User: The target is the DNA repair protein RecO from Candidatus Woesebacteria.

Target sequence: MSRSSFSTEGIVLARKNYGEADRLLTIFSRHYGKIFLLAKGVRKPKSRKRGHIEIFSRVRFSFAKNDNFVLMNEAELIDSYQQIRTNLKKATLSYYFVEVITKIIPGEEKHEELYNKLIEYLQHLKSSSKLKLLRLNFVEEVLVLLGYWPRGKVFMDADRVLDAVLERQINSKRVGEKILH

Starting minibinder sequence: ESEKEELEKLVELFFKFREKGGSPEEFIEYLSEKKPPLFSFFKEILKEHGVDLEDYFSGSKSFILKLQSAFIDLD

Predicted starting complex, target first:
């Protein structure tokens, strides 16, 4: 009963079916960085949580930690971004945003500014018609926030900088990747 | 135009795969093993848009982002 319970919000980065009725989730949380969770029973036909855990949905949730795992307890949908999901290019850009976050953040470190920026860009995407510009601005802001690019310096090719960061980061950590996967 | 429509169809297939819980890497492996003619077609279309599957097989972590950005950046 006196077990610590934590609450936060986050964006679903990934999900994978687990067993008969469960899912393993990766959520980029506002307060706790990337969290890997077990969501019990969410695949059952009558589960109220079934629609809350789509990739790039924003959810408020509670969880508990013990020695072996992190268990999701309650979940409430903040925004499914349904307007985005009905447009293939916008949906692709949402998947792009979460893929960038997944790959560029190596651990569980808190990144509240980056979380707020992701939320901001998902909101912009609801009404934006200039998707290439929005994509490139997101990449630029992520690189600046994480310290890979100086504020105010002219970007010639944000994609090349992102590629260089991801390839260098992954290469220097390849031995450790077996542990994280 | 035909090339844009073909890329759109492949992207739709990719996202349907992702919605069922599949990873981008699993999608590429599935096509290469189970649908070789479609895989060859996919590879050619991607190359026309500056996306090289050789990068994927050499272990590039940015390949999926390049795939997504190629589609997003179409006018």
């Amino acid at each position: 009963m006196s077990r610590s319970s934590f609450s936060t919000e986050g964006i679903v980065l990934a999900r994978k079916n687990y067993g008969e009725a469960d899912r393993l989730l990766t959520i980029f949380s506002r307060h706790y960085g990337k969290i890997f969770l077990l969501a019990k029973g969410v695949r059952k036909p009558k589960s109220r949580k079934r629609g809350h855990i789509e990739i790039f949905s924003r959810v408020r949730f509670s969880f508990a930690k013990n020695d072996n795992f992190v268990l999701m307890n309650e979940a409430e949908l903040i925004d499914s971004y349904q307007q985005i999901r009905t447009n293939l290019k916008k949906a692709t850009l949402s998947y792009y945003f979460v893929e960038v976050i997944t790959k560029i953040i190596p651990g569980e470190e808190k990144h509240e500014e980056l979380y707020n920026k992701l939320i901001e860009y998902l909101q912009h995407l609801k009404s934006s018609s200039k998707l290439k510009l929005l994509r490139l601005n997101f990449v630029e802001e992520v690189l600046v926030l994480l310290g890979y690019w100086p504020r105010g310096k002219v970007f010639m090719d944000a994609d090349r900088v992102l590629d260089a960061v991801l390839e260098r980061q992954i290469n220097s950590k390849r031995v450790g990747e077996k542990i994280l996967h | 135009e035909s090339e844009k429509e073909e890329l759109e169809k492949l992207v739709e297939l990719f996202f349907k795969f992702r919605e069922k819980g599949g990873s981008p890497e699993e999608f590429i492996e599935y096509l290469s093993e189970k649908k070789p003619p479609l895989f060859s077609f996919f590879k050619e279309i991607l190359k026309e848009h500056g996306v090289d599957l050789e990068d994927y097989f050499s272990g590039s972590k940015s390949f999926i982002l390049k795939l997504q950005s190629a589609f997003i950046d179409l006018d």

Reply: All structures and outcomes here are computed predictions, and none has been tested experimentally.

User: The binder's Leu65, in its fifth helix, rests against the target's Tyr96, Glu99 and Val100. Leucine 65 to asparagine: keep or toss, binding-wise?

Reply: Toss; predicted binding worsens sharply, and the binder has no reliable placement on the target. Asparagine is similar in size but polar, so it is probably a poor cover for the tyrosine ring and the nonpolar valine.

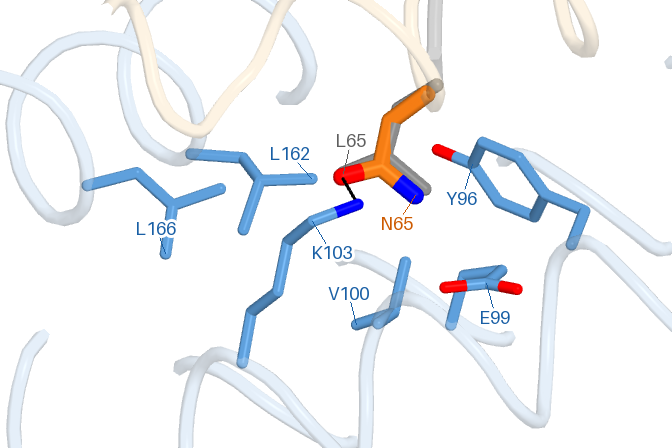
Leucine 65 to asparagine near the target's Tyr96, Glu99 and Val100, with the old side chain gray, the new one orange and target residues blue. Throughout, dashed lines are the polar contacts of just the one model drawn; the discussion ignores those that don't recur across predictions.

User: Asp75, at the binder's tip, just grazes the target's Lys89. Relative to the parent sequence, does aspartate 75 to serine give a tighter or a looser binder?

Reply: Neither; predicted affinity is about the same. Serine grazes Lys89 too, and the negative charge apparently adds little at this loose end. The parent sequence stays.

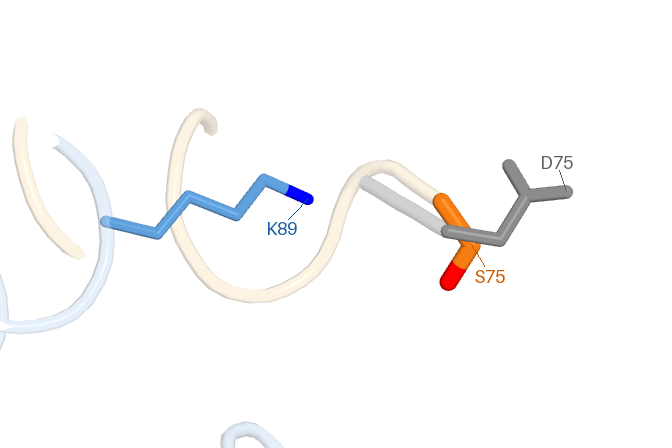
Aspartate 75 to serine beside the target's Lys89.

User: The binder's Leu74, in the same tail, makes a backbone hydrogen bond to the target's Lys89. Assume leucine 74 to arginine is introduced. Is binding predicted to drop?

Reply: No, it is predicted to stay level. Arginine makes the same bond, which likely survives because it uses the binder's main chain. The replacement is not carried forward.

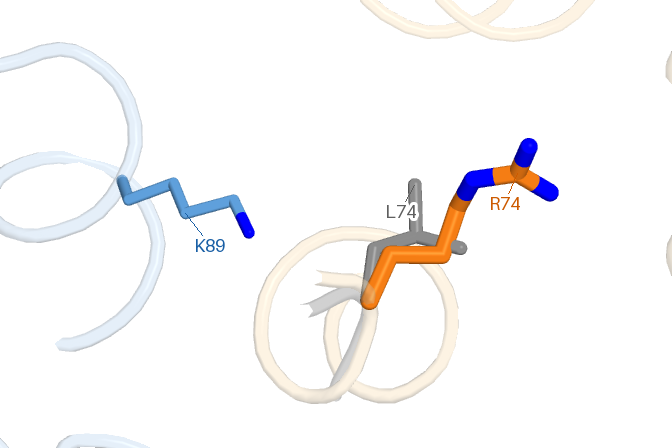
Leucine 74 to arginine beside the target's Lys89.

User: Glu12, in the binder's first helix, lies against the target's Leu88. Gain, loss or no change from glutamate 12 to serine?

Reply: No real change is predicted, so glutamate stays. The shorter serine hardly reaches Leu88, while the binder's Glu19 picks up a hydrogen bond to the target's Tyr95. Either the lost contact is minor or the new bond offsets it.

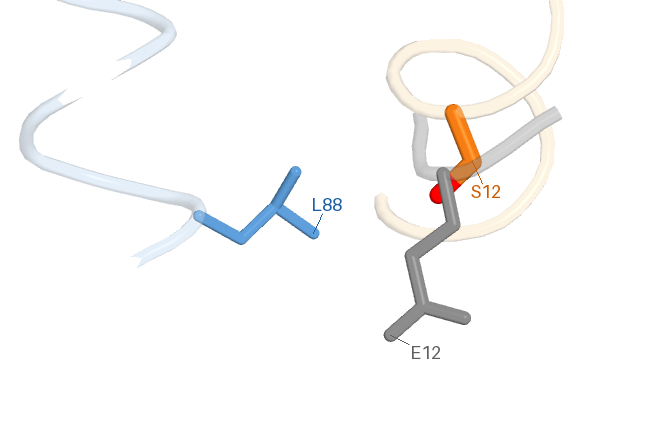
Glutamate 12 to serine beside the target's Leu88.

User: Phe71, in the binder's fifth helix, sits against the target's Leu88, Lys89 and Thr92. Is complex formation favored or disfavored by phenylalanine 71 to histidine?

Reply: Strongly disfavored in the prediction, with no dependable bound arrangement, so phenylalanine stays. Histidine is also a flat ring, but smaller and more polar. This patch probably needs a broad nonpolar surface.

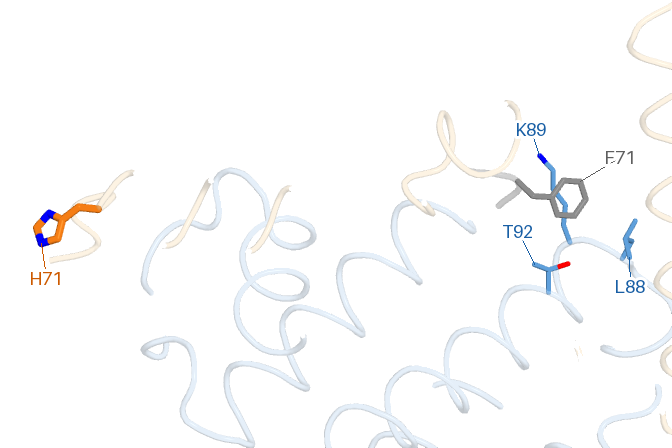
Phenylalanine 71 to histidine, overlaid on the parent's pose, near the target's Leu88, Lys89 and Thr92.

User: In that helix, the binder's Gln68 touches the target's Thr92 and Tyr96. Glutamine 68 to methionine: keep or toss?

Reply: Keep; predicted binding improves, and this design becomes the parent sequence. Methionine holds both contacts and adds the target's Tyr95 and Glu99. Its flexible, nonpolar chain likely suits the two tyrosine rings better than an amide does.

The first helix changes partners too. The binder's Arg18 leaves the target's Tyr95 and hydrogen-bonds to the backbone of its Leu13. The binder's Glu19 gains a salt bridge with the target's Arg15 and a contact with its Ile55, while the binder's Val11 loses the target's Leu88.

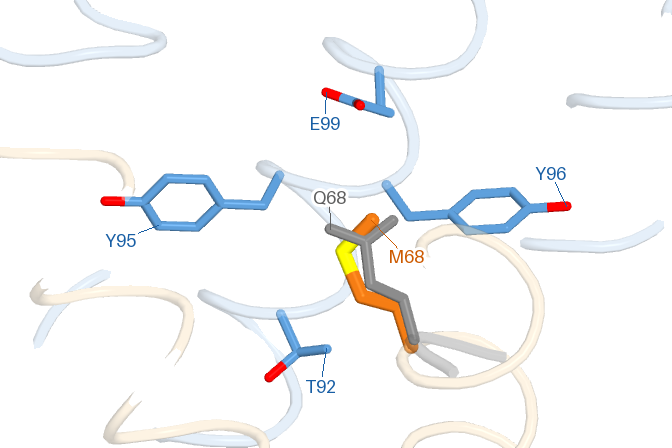
Glutamine 68 to methionine among the target's Thr92, Tyr95, Tyr96 and Glu99.

User: The binder's Gly21, in a loop, brushes the target's Arg15 and Lys16. Is the glycine 21 to glutamate design tighter or looser than the parent sequence?

Reply: Neither; modelled affinity roughly matches, so glycine stays. Glutamate lies against the target's Lys16 and Asn17 and hydrogen-bonds to the Asn17 backbone. However, the contacts just gained by the binder's Arg18 and Glu19 disappear, so the design may simply trade one set for another.

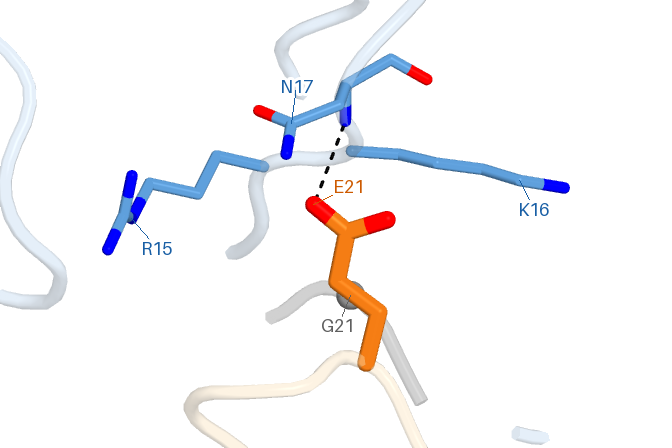
Glycine 21 to glutamate near the target's Arg15, Lys16 and Asn17.

User: Asp73, ending the binder's fifth helix, touches the target's Lys132 and forms a salt bridge with its Arg135, but sits near its negatively charged Asp159. With aspartate 73 to leucine, is binding predicted to drop?

Reply: No, it is predicted to hold steady, and the parent sequence stands. Leucine still touches Lys132 and adds a backbone hydrogen bond to it. The salt bridge goes, but so does the repulsion from Asp159, and the two may roughly cancel.

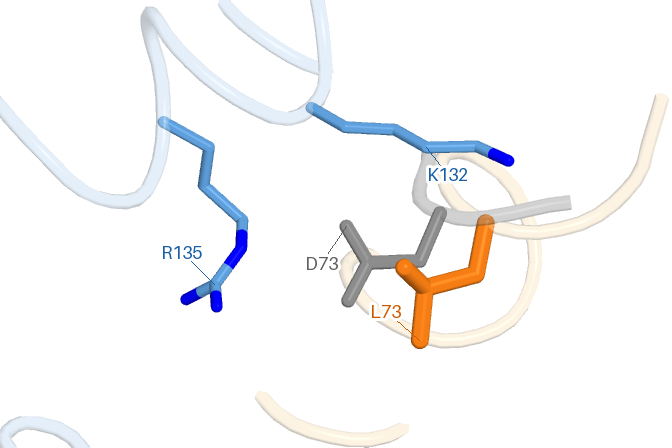
Aspartate 73 to leucine beside the target's Lys132 and Arg135.

User: The binder's Phe71 covers the target's Leu88, Lys89 and Thr92. Gain, loss or no change from phenylalanine 71 to proline?

Reply: A large predicted loss, with no trustworthy pose, so it is discarded. Like histidine, proline cannot supply the broad nonpolar ring. It also lacks the backbone amide hydrogen that a helix uses, and may distort this one.

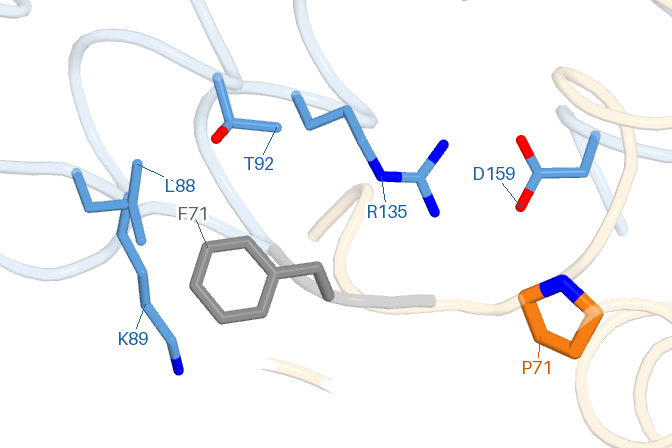
Phenylalanine 71 to proline, overlaid on the parent's pose, near the target's Leu88, Lys89 and Thr92.

User: Gly59, in the loop before the binder's fifth helix, skims the target's Ile170 and Arg174. Does glycine 59 to tyrosine favor or disfavor the complex?

Reply: Neither; computed binding is essentially unaffected, and glycine stays. Tyrosine finds no consistent partner on the target, and the binder's Glu19 loses touch with the target's Ile55. The added ring probably offers little because it has nothing to lie against.

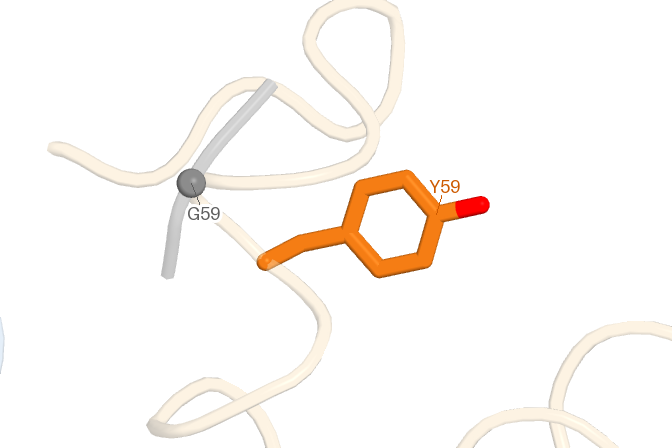
Glycine 59 to tyrosine, with the old binder overlaid on the new pose and no target residue close enough to draw.

User: Ile72, in the binder's fifth helix, nestles among the target's Thr92, Leu93, Tyr96, Leu131 and Arg135. Isoleucine 72 to tryptophan: keep or toss?

Reply: Toss; predicted binding is far worse, and the complex has no convincing arrangement. The pocket is largely nonpolar, but the double ring is probably too bulky for it.

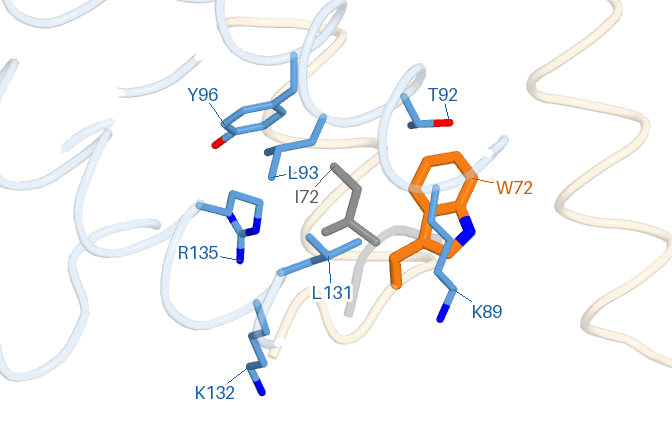
Isoleucine 72 to tryptophan, overlaid on the parent's pose, among the target's Thr92, Leu93, Tyr96, Leu131 and Arg135.

User: The binder's Met68 spans the target's Thr92, Tyr95, Tyr96 and Glu99. Does methionine 68 to arginine make a tighter or a looser binder?

Reply: Much looser, by prediction, with no reliable docking, so methionine stays. Although Glu99 offers an opposite charge, burying arginine's large charged head probably costs too much. The site appears to tolerate neutral glutamine and prefer nonpolar methionine.

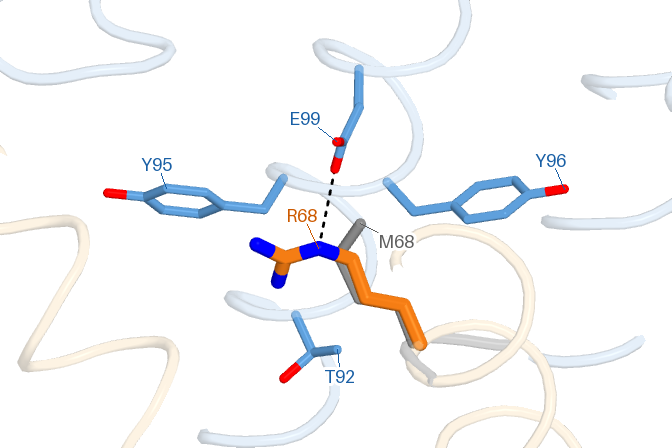
Methionine 68 to arginine among the target's Thr92, Tyr95, Tyr96 and Glu99.

User: The binder's Ile72 fills the pocket lined by the target's Leu93, Tyr96 and Leu131, with Arg135 alongside. Assume isoleucine 72 to glutamate. Is binding predicted to drop?

Reply: Yes, it is predicted to drop steeply, and no credible pose emerges. A carboxylate among leucines would give up its water, and Arg135 apparently cannot compensate. The parent sequence keeps isoleucine.

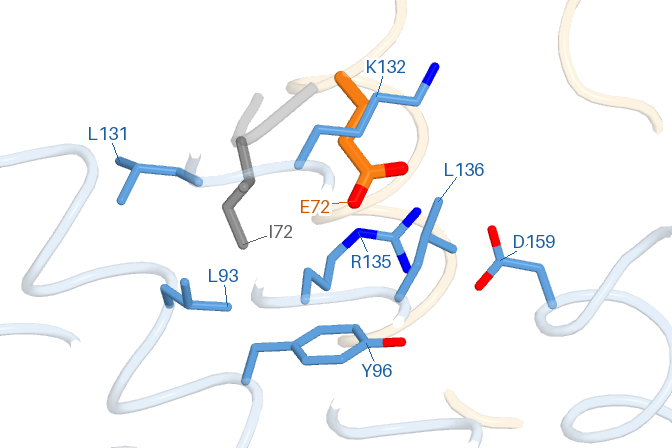
Isoleucine 72 to glutamate, overlaid on the parent's pose, near the target's Leu93, Tyr96, Leu131 and Arg135.

User: Glu19, in the binder's first helix, has a salt bridge and a backbone hydrogen bond with the target's Arg15. It also touches the target's Ile55 and hydrogen-bonds to its Tyr95. Gain, loss or no change from glutamate 19 to glutamine?

Reply: A predicted gain, making this the new parent sequence. Glutamine keeps both hydrogen bonds, replaces the salt bridge with another hydrogen bond to Arg15 and lets go of Ile55. The binder's Gly21 also bonds to Arg15, backbone to backbone. A neutral amide may be cheaper to bury here, though the contacts alone don't settle the reason.

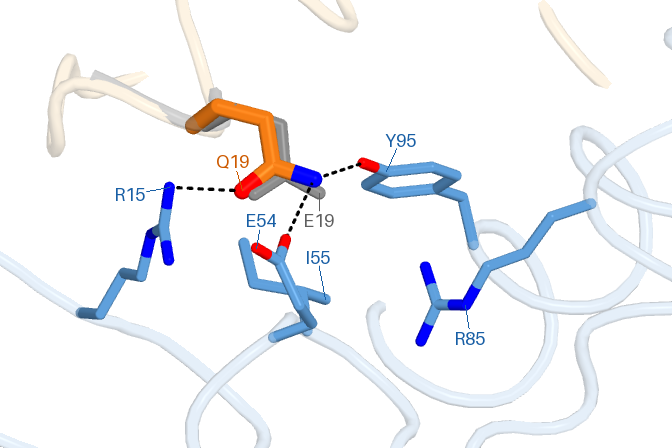
Glutamate 19 to glutamine near the target's Arg15, Ile55 and Tyr95.

User: Phe15, also in the binder's first helix, presses on the target's Leu88, Ala91, Thr92 and Tyr95. Is complex formation favored or disfavored by phenylalanine 15 to leucine?

Reply: Favored, according to the prediction, and the parent sequence takes up leucine. It touches only Ala91 and Tyr95, and the binder's Gly21 loses its bond to the target's Arg15. Farther away, the binder's Ser58 gains a backbone hydrogen bond with the target's Arg174, while the binder's Lys61 and Ile64 meet the target's Ile170 and Glu99, respectively. The smaller side chain may let the whole binder settle more closely.

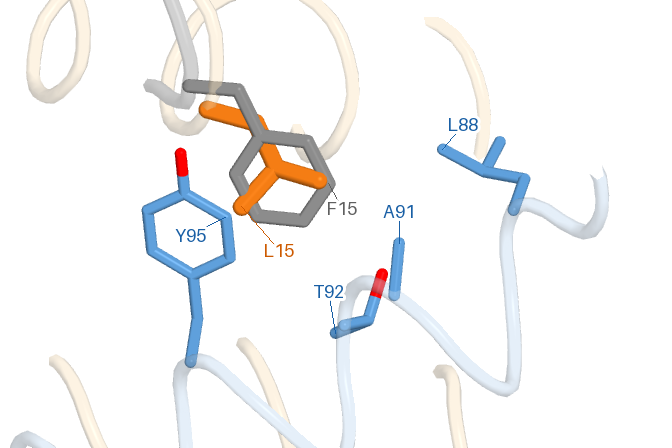
Phenylalanine 15 to leucine near the target's Leu88, Ala91, Thr92 and Tyr95.

User: One turn earlier, the binder's Val11 touches the target's Thr92. Valine 11 to isoleucine: keep or toss?

Reply: Either; predicted binding is about the same, and valine is retained. Isoleucine reaches the target's Leu88 as well, but the binder's Lys61 loses the target's Ile170. Both branched side chains seem to fit.

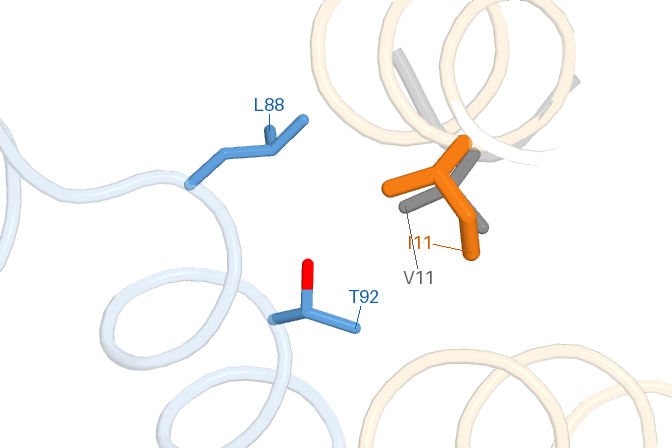
Valine 11 to isoleucine beside the target's Leu88 and Thr92.

User: The binder's Ile72 still contacts the target's Thr92, Leu93, Tyr96, Leu131 and Arg135. Is the isoleucine 72 to valine design tighter or looser?

Reply: Neither; expected affinity is close to that of the parent sequence, which stays. Valine loses only Tyr96. The pocket seems to accept a slightly smaller nonpolar residue, in contrast to bulky tryptophan or charged glutamate.

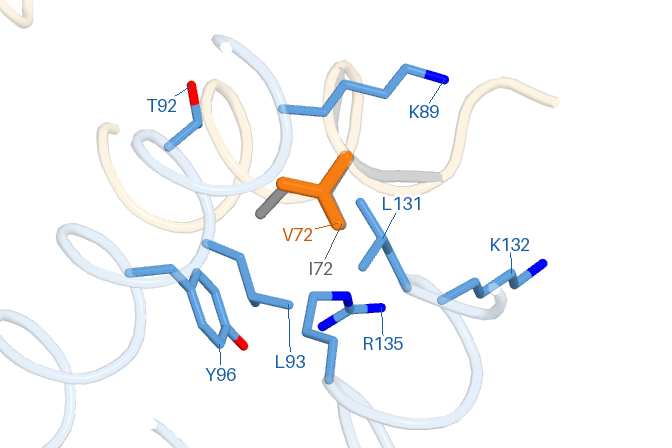
Isoleucine 72 to valine among the target's Thr92, Leu93, Tyr96, Leu131 and Arg135.

User: The binder's Asp73 touches the target's Lys132 and pairs with its Arg135. If aspartate 73 to threonine is introduced, is binding predicted to drop?

Reply: No, it is predicted to stay level, and aspartate remains. Threonine forms no salt bridge and only grazes Lys132. Together with the leucine design, this suggests the salt bridge is dispensable.

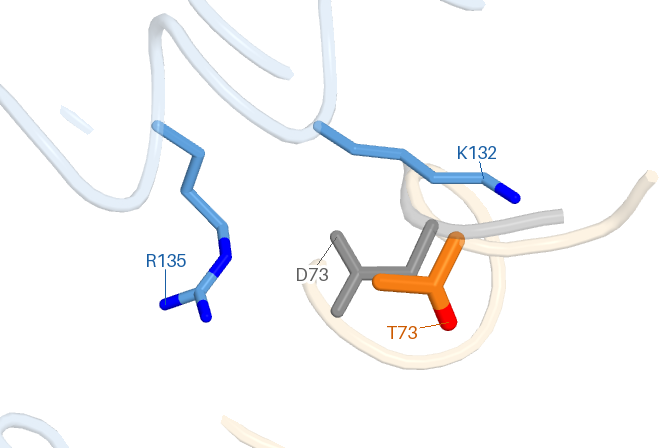
Aspartate 73 to threonine beside the target's Lys132 and Arg135.

User: Which design comes out best overall?

Reply: The one combining glutamine 68 to methionine, glutamate 19 to glutamine and phenylalanine 15 to leucine. It is predicted to bind far better than the starting design, with a confidently modelled interface.

Final sequence: ESEKEELEKLVELFLKFRQKGGSPEEFIEYLSEKKPPLFSFFKEILKEHGVDLEDYFSGSKSFILKLMSAFIDLD

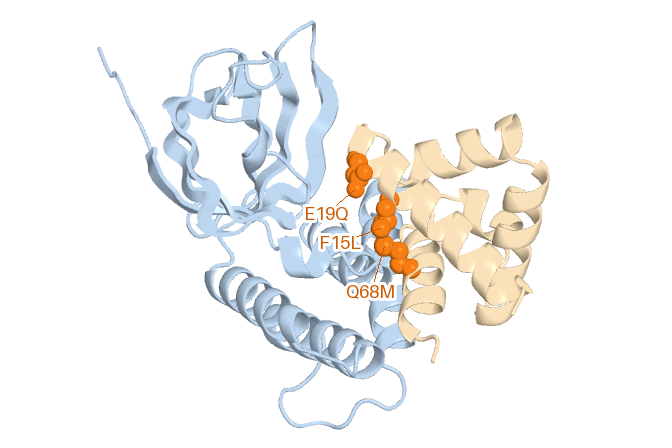
The whole final complex, with the target pale blue, the binder pale orange and the side chains that differ from the start as orange spheres.

User: What does this target want from a binder?

Reply: The predictions favor a nonpolar face on the binder's fifth helix, set against the target's helical surface from Leu88 to Val100. Binder positions 65, 68, 71 and 72 carry that interface, with leucine at 65, flexible methionine at 68, a phenylalanine ring at 71 and compact isoleucine or valine at 72. On the binder's first helix, they favor leucine over phenylalanine at 15, and neutral glutamine at 19 to hydrogen-bond with the target's Arg15 and Tyr95.

Binder positions 11, 12, 21, 59 and 73 to 75 tolerate the replacements tried, with no clear predicted benefit. What the predictions disfavor is disturbing the nonpolar face: polar residues at 65 or 71, charge at 68 or 72 even with an opposite charge nearby, proline at 71, and excess bulk at 72.